A binder at this site must meet acidic, basic and nonpolar side chains crowded onto a few helices and loops, pairing the charges while covering the hydrophobic patches. The target was an alphaproteobacterial T6SS transcription factor RovC-like DNA binding domain-containing protein, and the binder an antibody Fv, numbered sequentially along each chain. Every structure and binding outcome described here was computed, not measured.

Target: MTAQQRRRLKNMLRAVDGRMNHADYREIAEVIFGVERVAAEPWKTSALRDAVLDLVKDGFAMINGGYRKLLRHRRRN

Starting Fv: VH: EVKLEESGGGLVQPGGSMKLSCAASGFTLGSLPRNWVRQSPEKGLEWVAEIKSKYVNYAIYYAESVKERFTILRDDSKSSVYLQMNSLRAEDTGIYYCSRGGISVTGLKIIGMGVWGAGTTVTVSS VL: DIQMTQSPTSLSASVGETVTITCRTSENVYKELTWYQQKQGKSPQVLVYNAKNLMDGVPSRFSGSGSGTQYSLKINSLQPEDFGTYYCQHTLETPKTFGGGTKLEIK

Predicted structure:
């Protein structure tokens, strides 16, 4: 697993943690990317907004997908 | 059982002030956001204010219609949330609910405003 | 702010009928949409979260669907206890705005 893949995995877990605490996507972006970077452009058109939306979506999919994959591997022939 | 109970409503003149309280019971609510939502016949349900959890250092947000007139406070040690309302207007009349964010343990998903109080009525009238 | 347009504003239907309430959003809310039921004199209660997930104890005659900017709450085989007011709400970002409500009256 590459360093880039590890960083993305960490960010997905941080994003899921944020949503489970009812943090807004902007607030999660500030936690992950920093307040200054998020404030550098309008939120509604920021690439960081899209990045966090994808991190949350992929993070929940990974958790749900990983669980199903473990259940399938438990089946015997 | 988690319960929210609002108090402090009543009749007030335009330009007046009022402080609403929301007490929680059943467990400590320190990690979940608290909201004030109001209801009137004209507008239905209207989100008013939110104080976030510790994850974002208790960030506070207000609806534009109440910004700079209302202040939300949260005291997790007392399991209570407050709404200080100043410079009240006729359009602030309504039932004020305190609510808490919910979570789905089994689905790892958030559940909108999962817990609501019974509400307290605020009437702003001459 | 994300605007929530709920229709119809009011609806009258007979027991046993199927009704659909719609909620249109001014921008994509990524299925972060909650449906509430409010009975006369009571506070709102969550029926459906994340567009399609029923809360525990909600009868299976209720269903939520939709994506993007278009969402629906469907009630099959309407019962007398289903009358009241229904609200949609997005939970994507603050302010978490509500739809205008749908009053469901039983004929």
């Amino acid at each position: 697993m590459t360093a880039q893949q590890r960083r993305r995995l960490k960010n997905m877990l941080r994003a899921v943690d944020g949503r489970m605490n009812h943090a807004d996507y902007r607030e999660i972006a500030e936690v992950i990317f920093g307040v200054e970077r998020v404030a550098a452009e309008p939120w509604k058109t920021s690439a960081l907004r899209d990045a966090v939306l994808d991190l949350v979506k992929d993070g929940f999919a990974m958790i749900n997908g990983g669980y199903r994959k473990l259940l399938r591997h438990r089946r015997r022939n | 059982e988690v319960k929210l109970e609002e108090s402090g409503g009543g009749l007030v003149q335009p330009g007046g002030s009022m402080k609403l309280s929301c007490a929680a019971s059943g467990f400590t609510l320190g990690s979940l956001p608290r909201n004030w939502v109001r209801q009137s016949p004209e507008k239905g349900l209207e989100w008013v204010a939110e104080i976030k959890s510790k994850y974002v250092n208790y960030a506070i947000y207000y609806a534009e219609s109440v910004k700079e007139r209302f202040t939300i406070l949260r005291d997790d040690s007392k399991s209570s949330v407050y709404l200080q309302m100043n410079s009240l207007r006729a359009e602030d009349t309504g039932i004020y609910y305190c609510s808490r964010g919910g979570i789905s343990v089994t689905g790892l998903k958030i559940i909108g405003m999962g817990v609501w109080g019974a509400g307290t009525t605020v009437t702003v009238s001459s | 702010d994300i605007q929530m347009t709920q229709s119809p504003t009011s609806l009258s239907a007979s027991v046993g009928e199927t009704v659909t309430i719609t909620c249109r959003t001014s921008e994509n809310v990524y299925k972060e949409l909650t449906w509430y039921q409010q009975k006369q004199g009571k506070s709102p209660q969550v029926l459906v979260y994340n567009a399609k997930n029923l809360m525990d104890g909600v009868p299976s005659r209720f269903s939520g669907s939709g994506s993007g900017t278009q969402y629906s709450l469907k009630i099959n085989s309407l019962q007398p206890e289903d009358f009241g007011t229904y609200y949609c709400q997005h939970t994507l970002e603050t302010p978490k705005t509500f739809g205008g409500g749908t009053k469901l009256e039983i004929k």

Each mutant was compared with its parent, the best design up to that point.

The first mutant combined heavy-chain L108W and K109I with light-chain E27D. In CDR-H3, Leu108 had grazed target Met20, Phe60 and Ile63, and Lys109 only Met20; light-chain Glu27 had paired with target Lys44 and Arg49. It was predicted to bind about as strongly as the parent, which was retained. Trp108 packed on target Met20 and Ile63, Ile109 made no steady contact, and the shorter Asp27 reached only Lys44, so gains and losses may have cancelled.

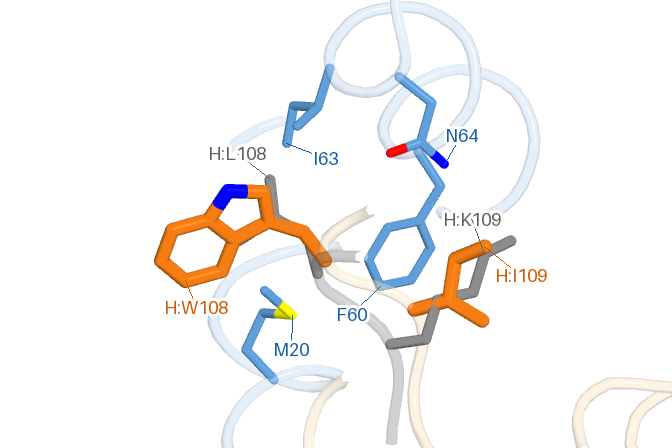
Heavy-chain L108W and K109I near target Met20, Phe60, Ile63 and Asn64, with old side chains gray, new ones orange and target residues blue. Dashes in these pictures mark polar contacts in a single prediction; the text counts only contacts that most of the models share.

Heavy-chain Y55D was paired with light-chain E93Y. Tyr55 in CDR-H2 had hydrogen-bonded to the target Arg14 backbone and lain against Asp17, Gly18, Asn21, Ala23 and Val31; Glu93 in CDR-L3 had bridged target Lys44 and Arg49. The edits produced a large loss in predicted binding. No reliable pose emerged, perhaps because aromatic packing and two salt bridges were removed together.

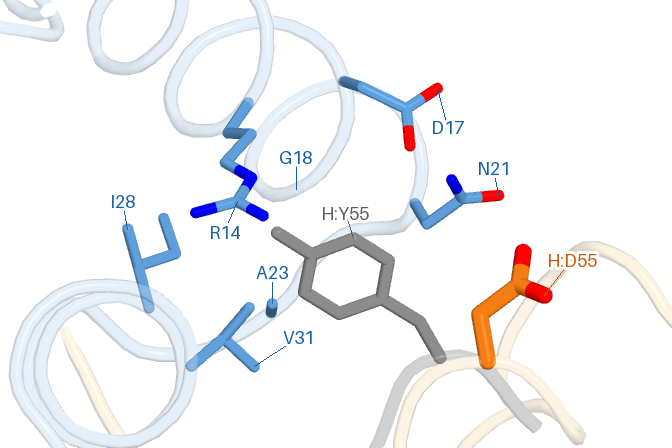
Heavy-chain Y55D near target Arg14, Asp17, Asn21 and Val31.

Light-chain L92H and T94K altered CDR-L3, where Leu92 had rested on target Tyr25 and Thr94 had hydrogen-bonded to target Asp24. Modelled affinity stayed about where it was, and the parent stood. His92 still packed on Tyr25. Lys94 formed a salt bridge to Asp24 while heavy-chain Lys52 lost its own, suggesting an exchange of partners.

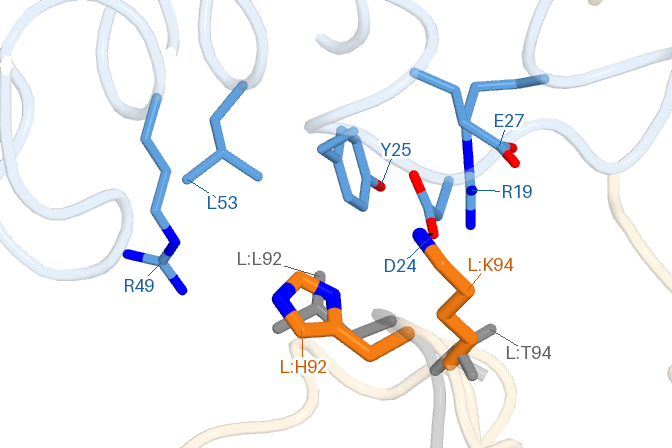
Light-chain L92H and T94K near target Asp24 and Tyr25.

Heavy-chain K52H, G102S and K109V came next. Lys52 in CDR-H2 had paired with target Asp24 and Glu27 and bonded to the His22 backbone; the Gly102 backbone had bonded to target His22, and Lys109 had brushed target Met20. This mutant was expected to bind far less tightly and could not be placed reliably. Histidine, shorter and mostly uncharged, probably could not serve both carboxylates, although the other edits may have contributed.

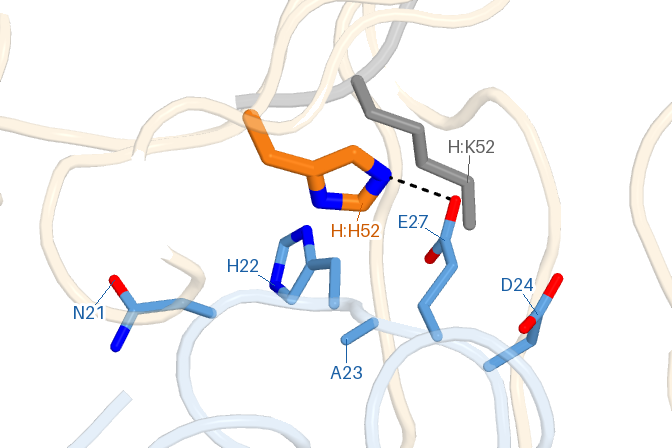
Heavy-chain K52H near target His22, Asp24 and Glu27.

Light-chain Y30D and L92S replaced residues that had packed on target Leu53 and Tyr25, respectively. Predicted binding was essentially unchanged, and neither edit was kept. Ser92 only skimmed target Asp24 and Tyr25, while Asp30 took over the target Arg49 salt bridge from light-chain Glu27. New heavy-chain packing on target Asn21 and Ile28 may have offset the lost contacts.

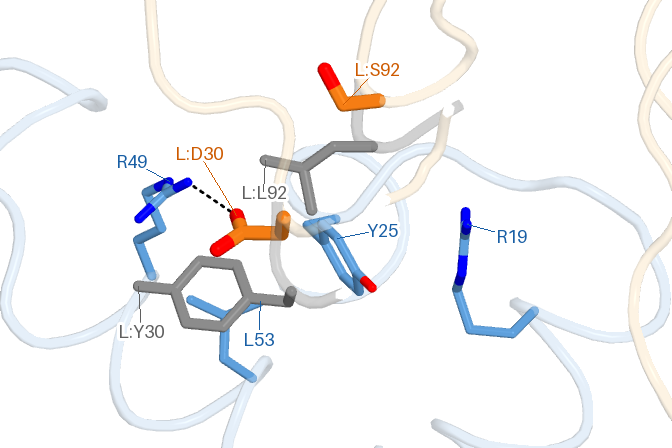
Light-chain L92S and Y30D near target Tyr25, Arg49 and Leu53.

Heavy-chain K52E reversed the charge facing target Asp24 and Glu27, and heavy-chain I111T replaced a residue marginally touching target His22. The mutant was computed to bind far more weakly, with no dependable pose. Repulsion among three carboxylates was the likely cause.

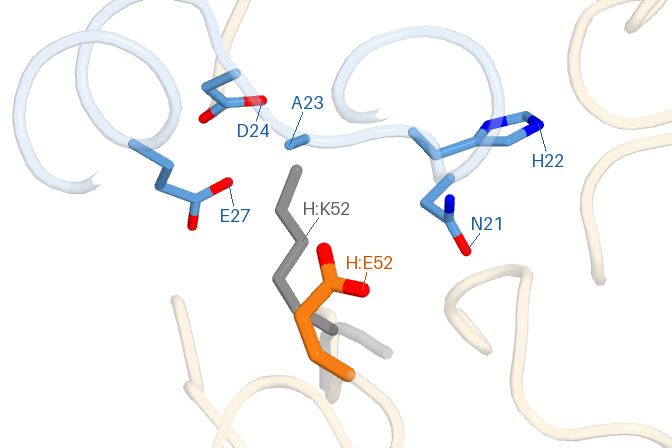
Heavy-chain K52E, laid onto the parent's pose, near target Asp24 and Glu27.

Heavy-chain G107N changed a CDR-H3 residue lacking steady contact, and light-chain E93D shortened the partner of target Lys44 and Arg49. Together they produced a predicted gain, and this mutant became the parent. Asn107 brushed target Phe60 and Asn64. Asp93 gave up both salt bridges, bonded to the target Tyr25 backbone and packed on Asp24 despite their like charges. The backbone bond may have helped, but the contacts did not clearly explain the gain.

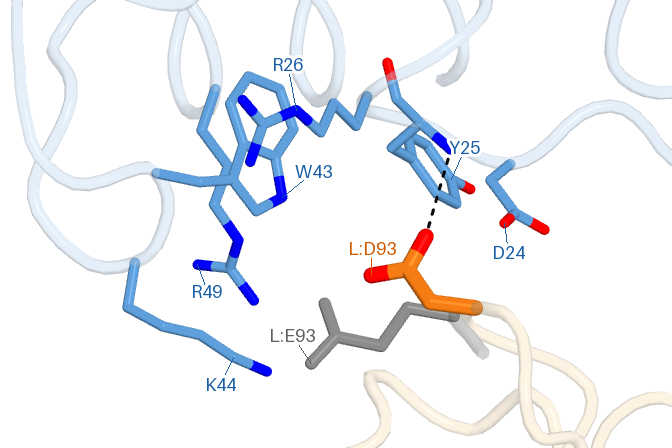
Light-chain E93D near target Asp24, Tyr25, Lys44 and Arg49.

Light-chain T91V and T94I replaced two CDR-L3 threonines, the first bonded through its backbone to target Arg19, the second to target Asp24. Modelled affinity fell sharply. Neither new residue held a contact, and light-chain Asp93 and Lys96 also let go of Asp24, suggesting that nonpolar substitution had dislodged this polar loop.

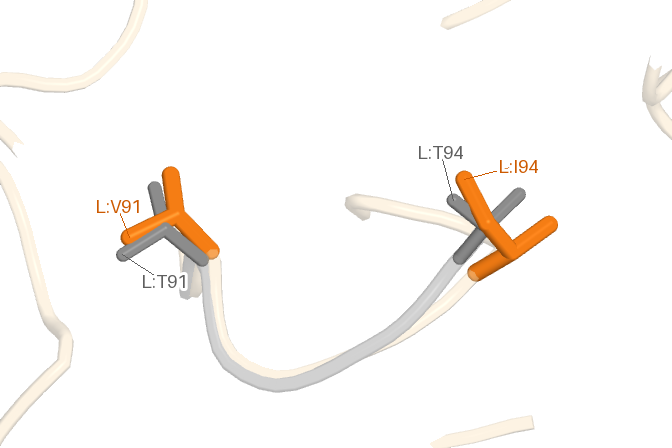
Light-chain T94I and T91V, with the parent laid onto the new pose and no target residue close enough to draw.

Heavy-chain I110W accompanied light-chain Y30E and T94A. Ile110 had packed on target Arg19 and His22, Tyr30 on Leu53, and Thr94 had bonded to Asp24. The mutant was expected to bind far less tightly. Glu30 still met Leu53, but Trp110 and Ala94 hardly reached the target, and binder backbone bonds to His22 and Arg19 disappeared. Excess bulk at 110 or the missing hydroxyl at 94 could have been responsible.

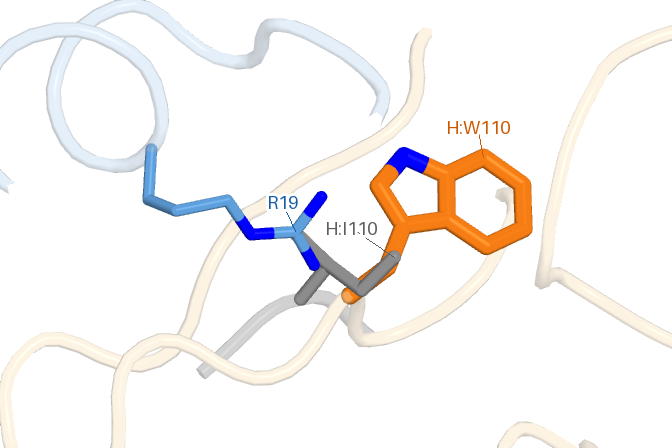
Heavy-chain I110W near target Arg19, with the parent laid onto the new pose.

Heavy-chain A59Y and G112S enlarged residues that had lightly touched target Glu27 and His22, respectively. Predicted binding improved, and both edits were carried forward. Tyr59 packed on Glu27, while Ser112 remained peripheral. Heavy-chain Val56 gained target Asn21 and Ala23 as Tyr55 left Arg14, Asp17 and Gly18, so a resettling of CDR-H2 may have contributed.

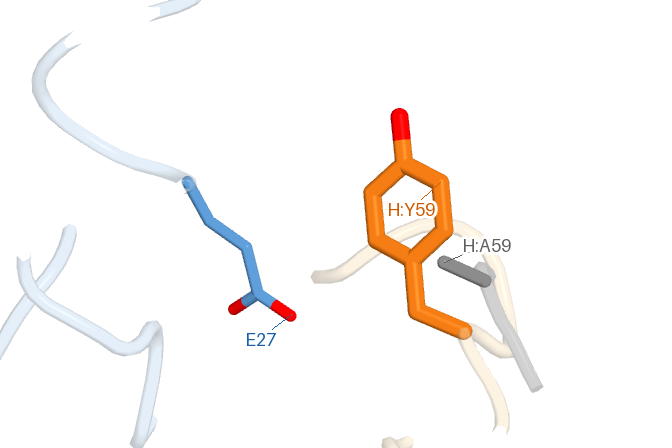
Heavy-chain A59Y beside target Glu27.

Heavy-chain E50L removed a like charge near target Asp24, and light-chain Y30L replaced the ring on target Leu53. This mutant was predicted to bind far more weakly. Leu30 kept its packing and Leu50 had no steady contact. The contacts did not explain the loss; Glu50 may have supported the binder's own structure.

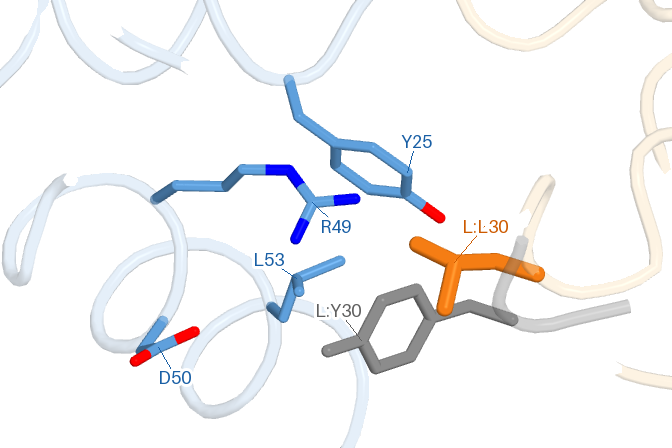
Light-chain Y30L near target Tyr25, Arg49, Asp50 and Leu53.

Heavy-chain Y59A, I110P and S112A changed residues that had packed on target Glu27, packed on Arg19, Met20 and His22, and grazed His22, respectively. They produced no net change in computed binding and were not retained. Ala59 and Ala112 made only glancing contact. Pro110 held Arg19 and His22 while heavy-chain Ile103 picked up Met20, possibly compensating for the lost tyrosine.

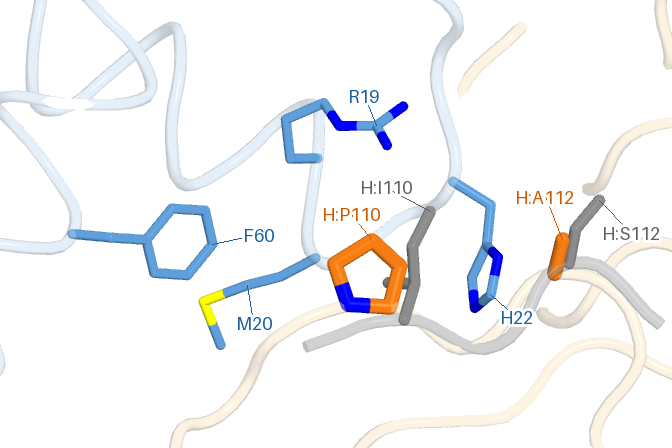
Heavy-chain I110P and S112A near target Arg19, Met20 and His22.

Heavy-chain G102T and S112T both lay by target His22, which Gly102 had bonded through its backbone and Ser112 had just touched. Predicted affinity fell. Both contacts survived, leaving the loss unexplained, although branched side chains may have strained CDR-H3.

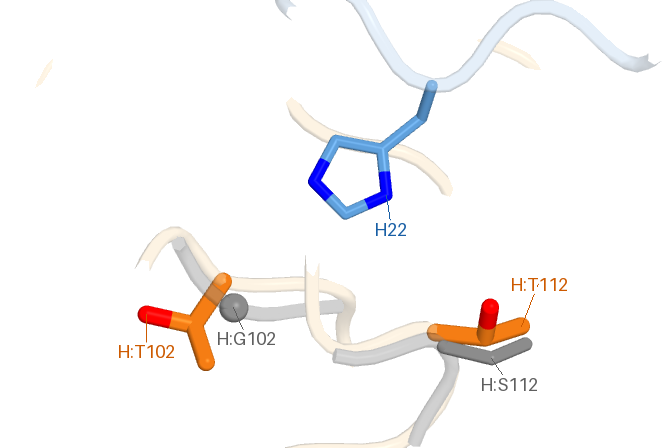
Heavy-chain G102T and S112T around target His22.

Heavy-chain K109L and I110P were combined with light-chain Y30H. Lys109 had lacked steady contact, Ile110 had covered target Arg19, Met20 and His22, and Tyr30 target Leu53. The mutant was expected to bind more tightly and became the parent. Leu109 packed on target Phe60, freeing heavy-chain Leu108 to join Ile103 on Met20; Pro110 kept Arg19 and His22, and His30 kept Leu53. Fuller coverage of the nonpolar patch was a plausible reason, though no edit was isolated.

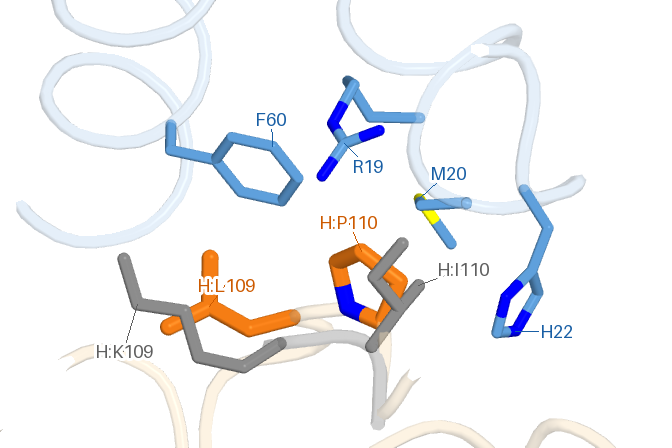
Heavy-chain I110P and K109L near target Arg19, Met20, His22 and Phe60.

Heavy-chain Y59K and S112H replaced the ring on target Glu27 and a slight contact with target His22. Modelled binding was about the same, so the parent stood. Lys59 merely grazed target Glu27 and Glu30 without a salt bridge, and His112 stayed marginal, suggesting that both positions were fairly permissive.

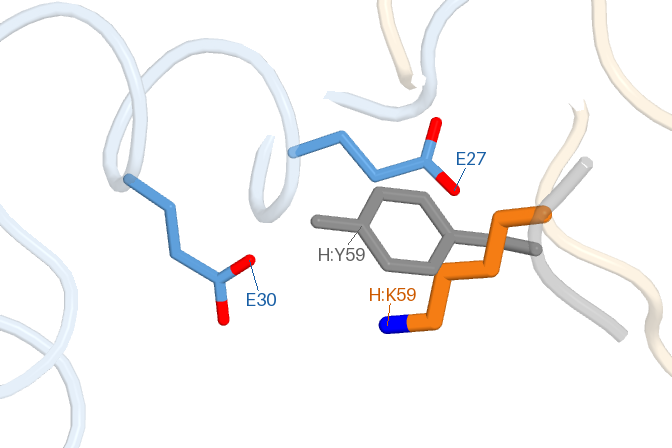
Heavy-chain Y59K near target Glu27 and Glu30.

Heavy-chain G102P and I111G changed the backbone partner of target His22 and a residue skirting it. The mutant was predicted to bind far more weakly. Pro102 kept the bond and packed on His22, but heavy-chain Ile103, Leu109 and Pro110 lost target Met20, Phe60 and His22, respectively. Altered backbone flexibility had probably reshaped CDR-H3.

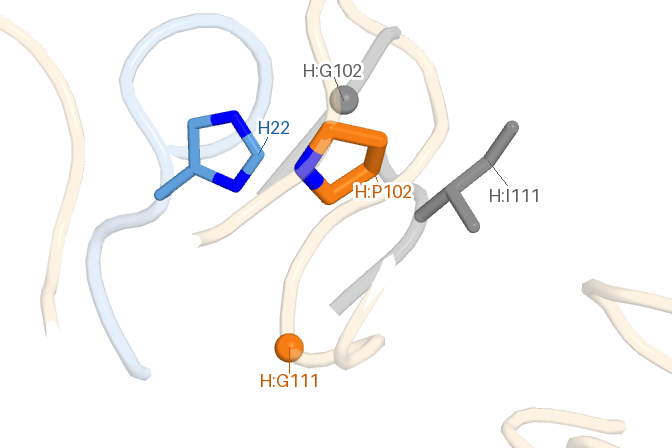
Heavy-chain G102P and I111G around target His22.

The best design carried heavy-chain A59Y, G107N, K109L, I110P and G112S with light-chain Y30H and E93D. It had a confidently modelled interface and was predicted to bind far better than the starting Fv.

Final Fv: VH: EVKLEESGGGLVQPGGSMKLSCAASGFTLGSLPRNWVRQSPEKGLEWVAEIKSKYVNYYIYYAESVKERFTILRDDSKSSVYLQMNSLRAEDTGIYYCSRGGISVTNLLPISMGVWGAGTTVTVSS VL: DIQMTQSPTSLSASVGETVTITCRTSENVHKELTWYQQKQGKSPQVLVYNAKNLMDGVPSRFSGSGSGTQYSLKINSLQPEDFGTYYCQHTLDTPKTFGGGTKLEIK

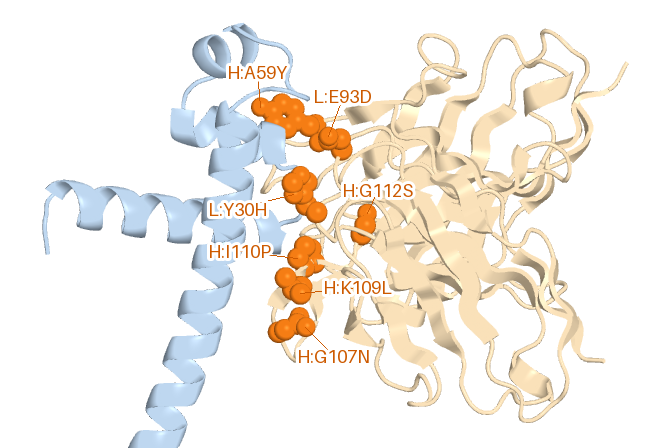
The final complex, with the target pale blue, the binder pale orange and side chains differing from the start as orange spheres.

Although edits were never tested singly, the predictions favored a polar core with hydrophobic packing beside it. Target Asp24 and Glu27 were met by positive charge from heavy-chain Lys52 and, for Asp24, light-chain Lys96, with heavy-chain Tyr61 bonding to Glu27. Target Arg19 and Lys44 paired with acidic light-chain Glu32 and Glu27. Target His22 took a backbone bond from heavy-chain Gly102 and compact packing from Pro33 and Pro110. Aliphatic heavy-chain residues 103, 108 and 109 suited target Met20 and Phe60, while light-chain Leu92 and His30 covered target Tyr25 and Leu53.

The predictions disfavored mutants that replaced heavy-chain Lys52, Gly102, Glu50 or Ile111, put aspartate at heavy-chain 55 or tryptophan at 110, or made light-chain 91 or 94 nonpolar. They favored completing the nonpolar coverage while preserving the charge pairing at the core and the shape of the loops.